Researcher: A loop tyrosine stands out among the acidic residues of this site on a Knr4/Smi1-like domain-containing protein from Crossiella.

The target is: MTTWNADHIRATLTAAAAKDPAGDYTLHPVLSEAAVAGFEAQHGITLPEDYRTFLLQVGNGGAGPDYGVHPLGETEPSPGGTLEIAEIGCDHYHHLVLTGPSRGRIWLDPNSGAGSAANFHDWYLTWLAAL

The starting minibinder is: MSRKERRKLKRLHKRFFKAGRELASELPPEERKEARKENGKSEQYFLDFASSSTSTFADAVKLLIKLFVEFIIYILTKYGKLLLAQ

The two are predicted to dock like this:
Amino acid sequence: MTTWNADHIRATLTAAAAKDPAGDYTLHPVLSEAAVAGFEAQHGITLPEDYRTFLLQVGNGGAGPDYGVHPLGETEPSPGGTLEIAEIGCDHYHHLVLTGPSRGRIWLDPNSGAGSAANFHDWYLTWLAAL
Amino acid sequence: MSRKERRKLKRLHKRFFKAGRELASELPPEERKEARKENGKSEQYFLDFASSSTSTFADAVKLLIKLFVEFIIYILTKYGKLLLAQ
């Protein structure tokens, strides 16, 4: 079970906002368990645990790497078993792998030979630590 | 271009192209992929211009506005065609 230090994350984002008032460091409110389970049931999937607990404990997207983390439901799972979770820019995106041997990894795109991160947790915290 | 101007331009650039992607998301699923691709092409064109030694802050801002207006027209044309195809 992934447990997030939500107070630390929020404090770090608040400090970043003070240093860069023009930036967007807001998180959307967390989702309920029912909302997350509803999305999973609707699409016949189970979200990787670290991403799932982020939505429940930290926020439903917002402040994050590059153009920020999408709210759950802004995109739908692909037939290939990935979920677009964030925009990099120039029509490139971060994809969370939902199924298969690479489940839980973050890829640059479906054709990438290398993932952008081992999992959502490390991906997000690496960004946060660089603020 | 000054360091302060480059930071301001970076903020403006992100806002414009994020808005473009959000607009593309309002299209029907079959149109979203192409619209996101067009927004991404405009972003790449802008980045190439802004990295040029001949670009100025004023010229870069003018280009941002031009590209955004052109993308809004593109979206409105797509949305209008979809409404007429009903």
């Amino acid at each position: 079970m992934t447990t997030w230090n939500a107070d630390h994350i929020r404090a770090t984002l608040t400090a970043a906002a003070a240093k860069d008032p023009a930036g967007d460091y807001t998180l959307h409110p967390v989702l309920s368990e029912a909302a997350v389970a509803g999305f999973e049931a609707q699409h016949g999937i189970t979200l990787p645990e670290d991403y799932r607990t982020f939505l429940l404990q930290v926020g439903n997207g917002g402040a994050g790497p590059d153009y920020g983390v999408h709210p759950l439901g802004e995109t739908e799972p692909s037939p290939g078993g990935t979920l677009e979770i964030a925009e990099i820019g120039c029509d490139h995106y971060h994809h969370l792998v939902l199924t298969g041997p690479s489940r839980g990894r973050i890829w640059l795109d479906p054709n990438s030979g290398a993932g952008s991160a081992a999992n959502f947790h490390d991906w997000y915290l690496t960004w946060l630590a660089a603020l | 271009m000054s360091r302060k101007e480059r930071r301001k331009l970076k903020r403006l650039h992100k806002r414009f192209f994020k808005a473009g992607r959000e607009l593309a998301s309002e299209l029907p699923p079959e149109e979203r992929k192409e619209a996101r691709k067009e927004n991404g092409k405009s972003e790449q064109y802008f980045l190439d211009f802004a990295s040029s030694s001949t670009s100025t802050f004023a010229d870069a801002v003018k280009l941002l506005i031009k590209l955004f207006v052109e993308f809004i027209i593109y979206i409105l044309t797509k949305y209008g065609k979809l409404l007429l195809a009903q």

How do they meet?

Modeller: Every structure and binding effect here is computed, not measured. The binder's first helix lays Lys14 and Lys18 against that tyrosine, target Tyr67, while its second helix reaches target Cys90 and Tyr93. Each mutant is compared with the parent sequence, the best design so far, and all replacements are in the binder.

Researcher: What does alanine 60 to valine do?

Modeller: It is predicted to be harmless, but brings no gain and is not kept. Neither side chain makes a lasting target contact from this third-helix position.

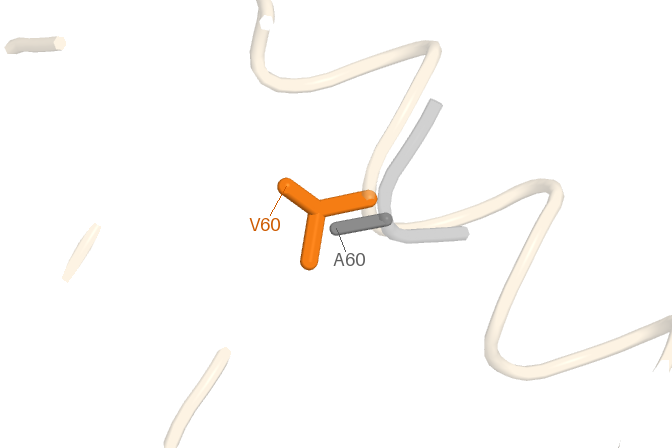
Alanine 60 to valine, old side chain gray and new orange, with no target residue (blue in close-ups) near enough to draw. These views use one predicted model apiece and draw its polar contacts as dashes; a bond that most other predictions lack is treated as absent in the text.

Researcher: And histidine 13 to leucine?

Modeller: Predicted binding is about unchanged, so histidine stays. Both side chains only graze target Tyr67 from the first helix.

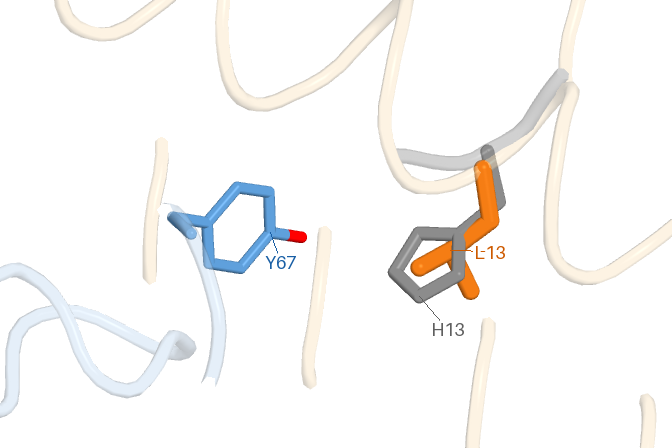
Histidine 13 to leucine, with target Tyr67.

Researcher: What about glutamate 43 to aspartate?

Modeller: This is predicted to impair binding severely. From the second helix, Glu43 hydrogen-bonds to target Tyr67 and the Cys90 backbone, and rests against Gly89 and Cys90. The mutant cannot be placed reliably. Aspartate keeps the charge but is one carbon shorter, so reach probably matters.

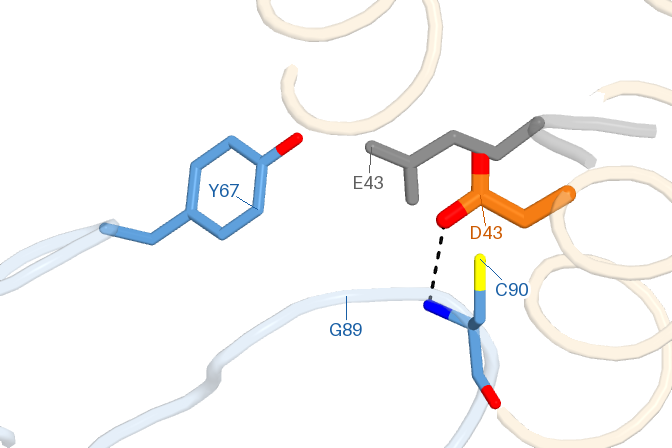
Glutamate 43 to aspartate, with target Tyr67, Gly89 and Cys90.

Researcher: Phenylalanine 17 to tyrosine, with glycine 40 to leucine?

Modeller: The pair is predicted to destabilize the complex greatly, leaving its arrangement uncertain. Binder Phe17 originally brushes target Tyr67, and Gly40 skims target Cys90 and Asp91. Leucine may crowd that loop, but the two effects cannot be separated.

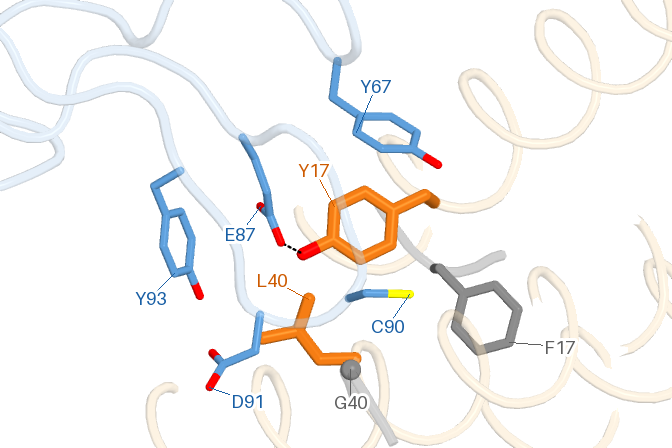
Phenylalanine 17 to tyrosine and glycine 40 to leucine, with target Tyr67, Cys90 and Asp91.

Researcher: How does glutamine 44 to aspartate fare?

Modeller: It is predicted to be very harmful, with no dependable binding mode. Gln44 lies against target Cys90; aspartate may lose that packing while bringing negative charge toward an acidic surface.

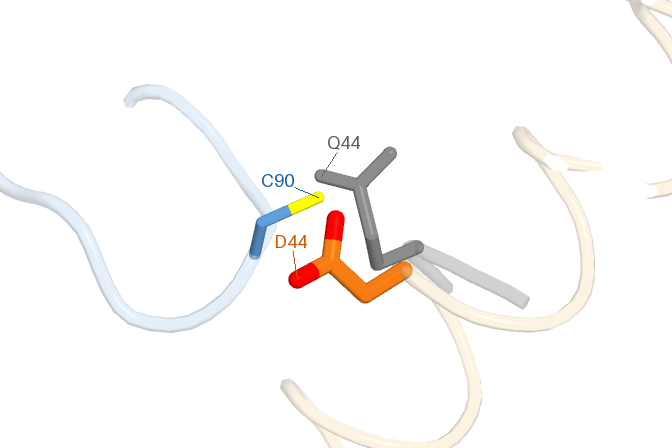
Glutamine 44 to aspartate, with target Cys90.

Researcher: Arginine 11 to aspartate, plus phenylalanine 17 to methionine?

Modeller: Together they are predicted to impair binding sharply, and the mutant's placement is unresolved. Losing Arg11's packing against target Ala22, reversing its charge, or removing the ring beside target Tyr67 could each contribute.

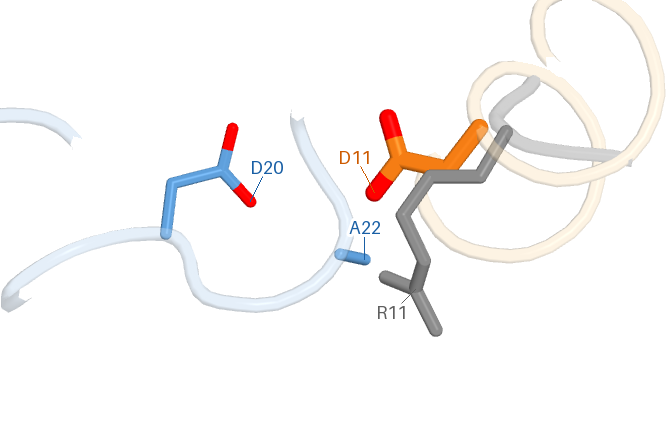
Arginine 11 to aspartate, with target Asp20 and Ala22.

Researcher: Lysine 37 to glutamate, with glycine 40 to histidine?

Modeller: These are predicted to destabilize the complex severely, and no credible arrangement emerges. Both original residues lightly touch target Asp91. Glutamate might repel it, or histidine might not fit where glycine does.

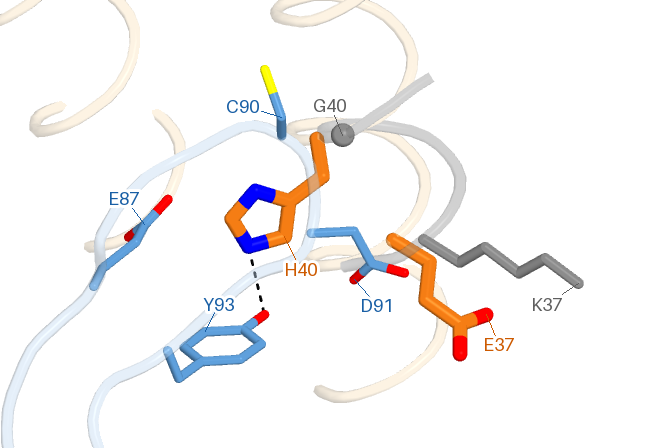
Lysine 37 to glutamate and glycine 40 to histidine, with target Glu87, Cys90, Asp91 and Tyr93.

Researcher: What of proline 29 to leucine and threonine 77 to isoleucine?

Modeller: They are predicted to improve binding, and both enter the parent sequence. Neither position holds a target contact before or after, so contacts offer no explanation. The replacements may suit the second and third helices better.

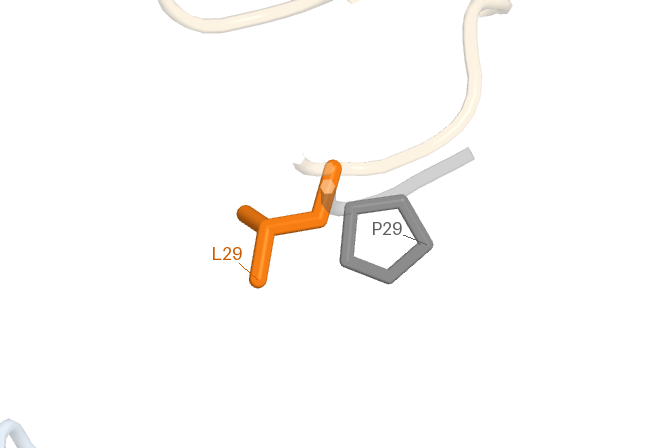
Proline 29 to leucine, with no target residue near enough to draw.

Researcher: Lysine 37 to alanine, with glutamate 43 to tryptophan?

Modeller: This mutant is predicted to be very harmful to binding, and its position is unclear. Bulky tryptophan probably cannot reproduce Glu43's hydrogen bonds to target Tyr67 and Cys90, though losing the lysine near target Asp91 may also count.

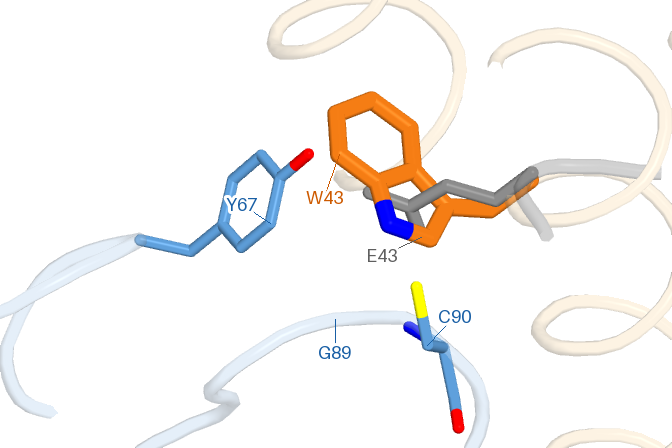
Glutamate 43 to tryptophan, with target Tyr67, Gly89 and Cys90.

Researcher: And lysine 14 to arginine, with phenylalanine 17 to leucine?

Modeller: They are predicted to impair binding greatly, leaving no trustworthy structure. Lys14 hydrogen-bonds to the backbone of target Asp66 and lies along Tyr67. Arginine preserves the charge, so altered shape at either position is a likelier cause.

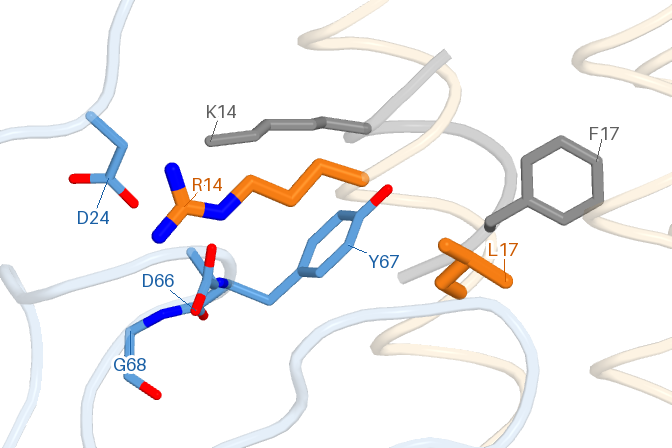
Lysine 14 to arginine and phenylalanine 17 to leucine, with target Asp24, Asp66 and Tyr67.

Researcher: What does lysine 4 to glutamate do?

Modeller: It is predicted to stabilize the complex and is carried forward. This first-helix position has no lasting target contact either way, and binder Glu43 stops packing against target Tyr67, so contacts leave the gain unexplained.

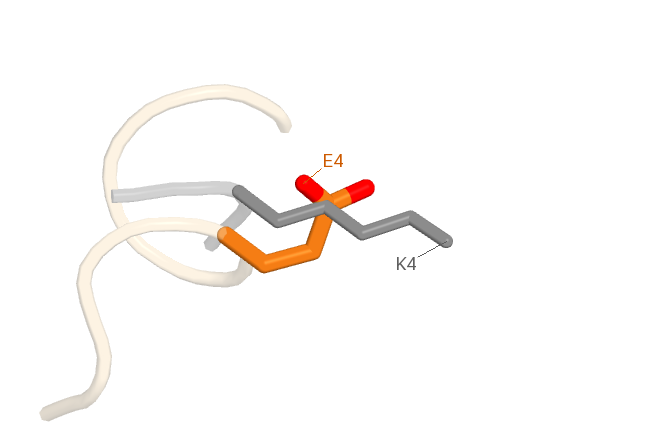
Lysine 4 to glutamate, with no target residue within drawing range.

Researcher: Arginine 11 to lysine, with arginine 21 to tyrosine?

Modeller: The combination is predicted to impair binding. Lys11 retains the parent sequence's salt bridge to target Asp20 and contact with Ala22. In the same helix, Tyr21 trades arginine's salt bridges to target Glu74 and Glu87 for hydrogen bonds to His70 and Glu84 and broader packing. That probably compensates poorly for the lost charge.

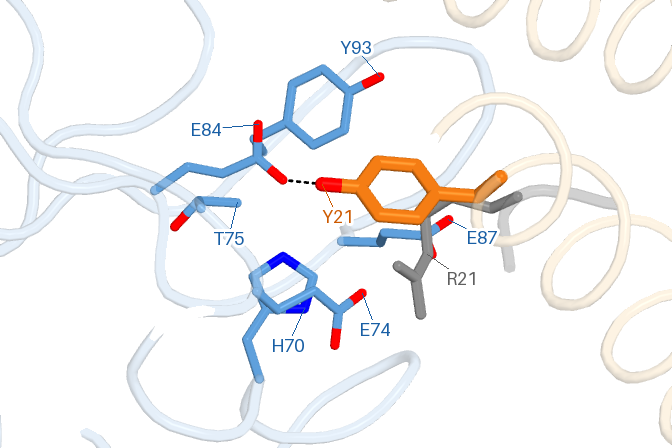
Arginine 21 to tyrosine, with target His70, Glu74, Glu84 and Glu87.

Researcher: Arginine 21 to histidine, with leucine 47 to tryptophan?

Modeller: These are predicted to destabilize the complex greatly. His21 only grazes the target glutamates that arginine pairs with, while Trp47, like leucine, skims target Cys90. Binder Leu29 gains contact with target Glu76, but the lost salt bridges may outweigh it.

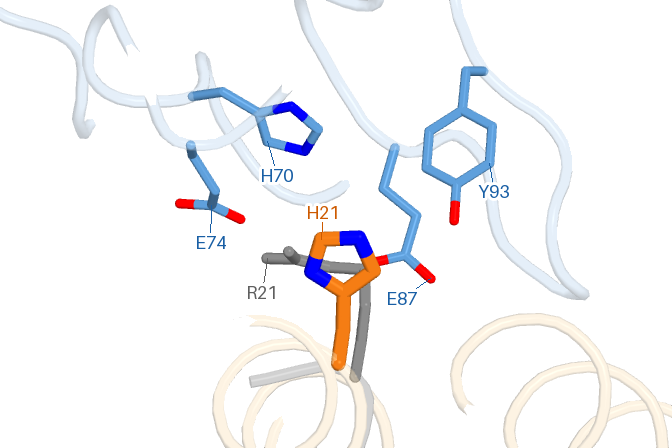
Arginine 21 to histidine, with target His70, Glu74, Glu87 and Tyr93.

Researcher: And arginine 21 to isoleucine alone?

Modeller: It is predicted to be very harmful, with no settled placement. This isolates position 21 and suggests that target Glu74 and Glu87 favor a long, positive partner.

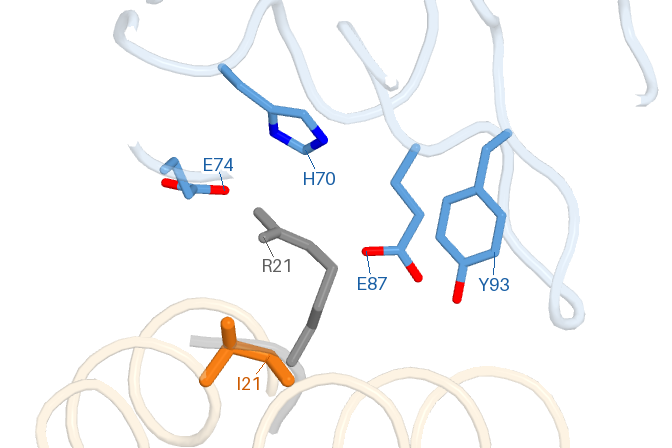
Arginine 21 to isoleucine, with target His70, Glu74, Glu87 and Tyr93.

Researcher: How about leucine 47 to valine?

Modeller: It is predicted to be helpful and joins the parent sequence. Both side chains merely brush target Cys90. Elsewhere, binder Ser25 and Arg32 gain hydrogen bonds to target Glu74, and Leu29 meets target Glu76. Binder His13, Arg15 and Arg36 lose hydrogen bonds to target Tyr67, Ala22 and Tyr93, respectively. The smaller residue may let the helices settle differently.

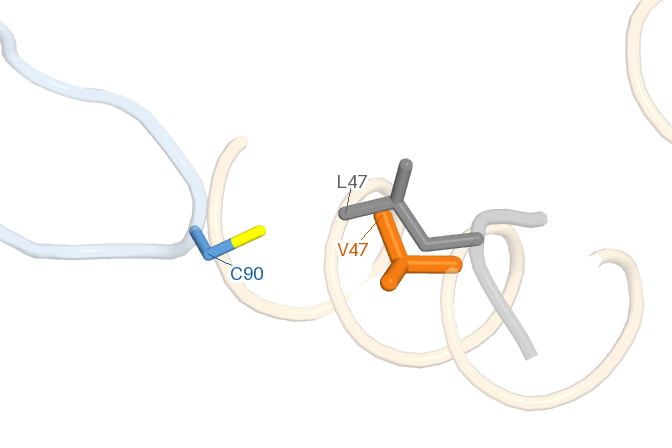
Leucine 47 to valine, with target Cys90.

Researcher: Tyrosine 45 to lysine?

Modeller: That is predicted to impair binding, presumably indirectly, since neither residue engages the target from this second-helix position. Binder Arg21 regains target Glu74 but leaves Tyr67, and Arg36 regains target Tyr93, while the new contacts of binder Ser25 and Leu29 disappear.

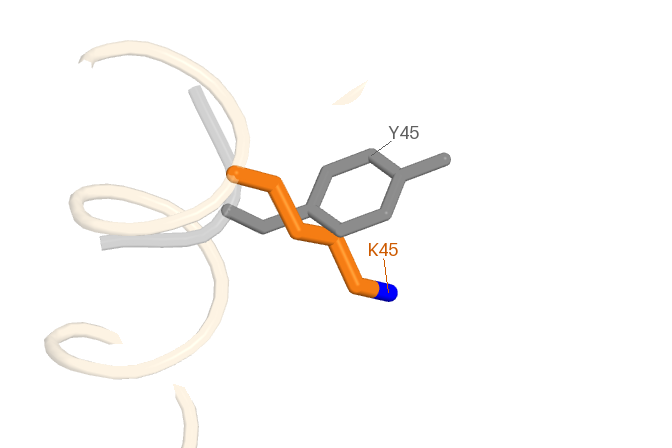
Tyrosine 45 to lysine, with no target residue close enough to show.

Researcher: Lysine 14 to leucine, with arginine 21 to tyrosine?

Modeller: They are predicted to destabilize the complex severely. Packing against target Tyr67 and Glu87 survives, but the hydrogen bond to the Asp66 backbone and the salt bridge to Glu87 vanish, as does binder Arg36's bridge to target Glu74. Packing alone seems insufficient.

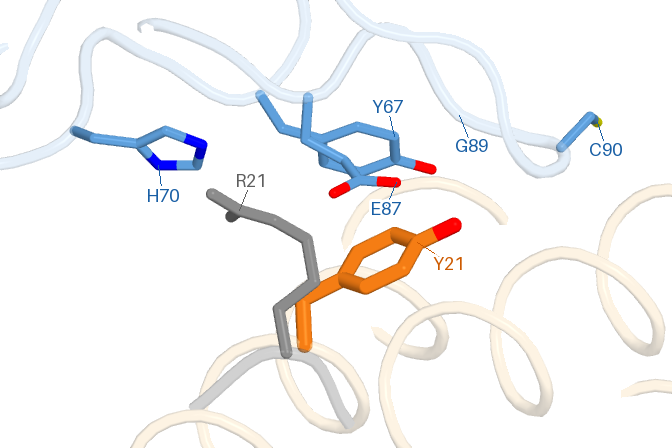
Arginine 21 to tyrosine, with target Tyr67, His70 and Glu87.

Researcher: Lysine 8 to glutamate, with glutamate 30 to lysine?

Modeller: The pair is predicted to improve binding and is kept. Neither position contacts the target steadily, before or after. Shifting charge between the first two helices might help, but contacts do not explain the result.

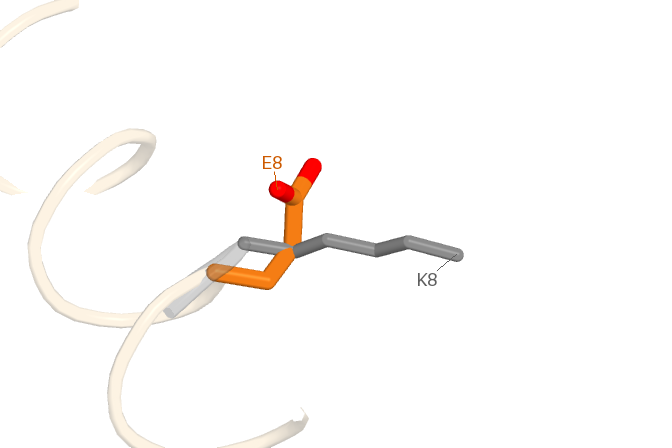
Lysine 8 to glutamate, with no target residue near enough to draw.

Researcher: Which design comes out best overall?

Modeller: That mutant, which is predicted to bind far better than the start. It carries Glu4, Glu8, Leu29, Lys30, Val47 and Ile77.

Its sequence is: MSREERRELKRLHKRFFKAGRELASELPLKERKEARKENGKSEQYFVDFASSSTSTFADAVKLLIKLFVEFIIYILIKYGKLLLAQ

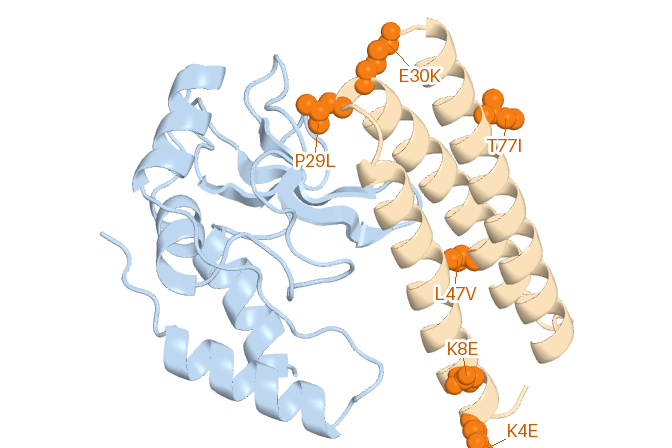
The final complex, target pale blue and binder pale orange, with side chains that differ from the start as orange spheres.

Researcher: What does this target want from a binder?

Modeller: The predictions favor surrounding target Tyr67 with binder Lys14, Phe17, Lys18, Arg21 and Glu43. Single replacements argue most clearly for a long, positive side chain at 21, glutamate's hydrogen-bonding reach at 43, and glutamine over aspartate at 44. Beside target Cys90, valine is preferred to leucine at 47.

Positive binder residues meet the surrounding target acids in the final model: Lys18 pairs with Asp24, Arg21 with Glu87, Arg32 and Arg36 with Glu74, and Lys37 with Asp91. Keeping binder Lys14, Phe17, Lys37 and tiny Gly40 looks prudent, though that evidence comes from paired replacements.

Positions outside the interface can raise or lower predicted binding. Within it, the predictions favor avoiding neutral residues at 21, shorter or bulkier ones at 43, and probably extra bulk or negative charge against the target's Cys90 and Asp91 loop.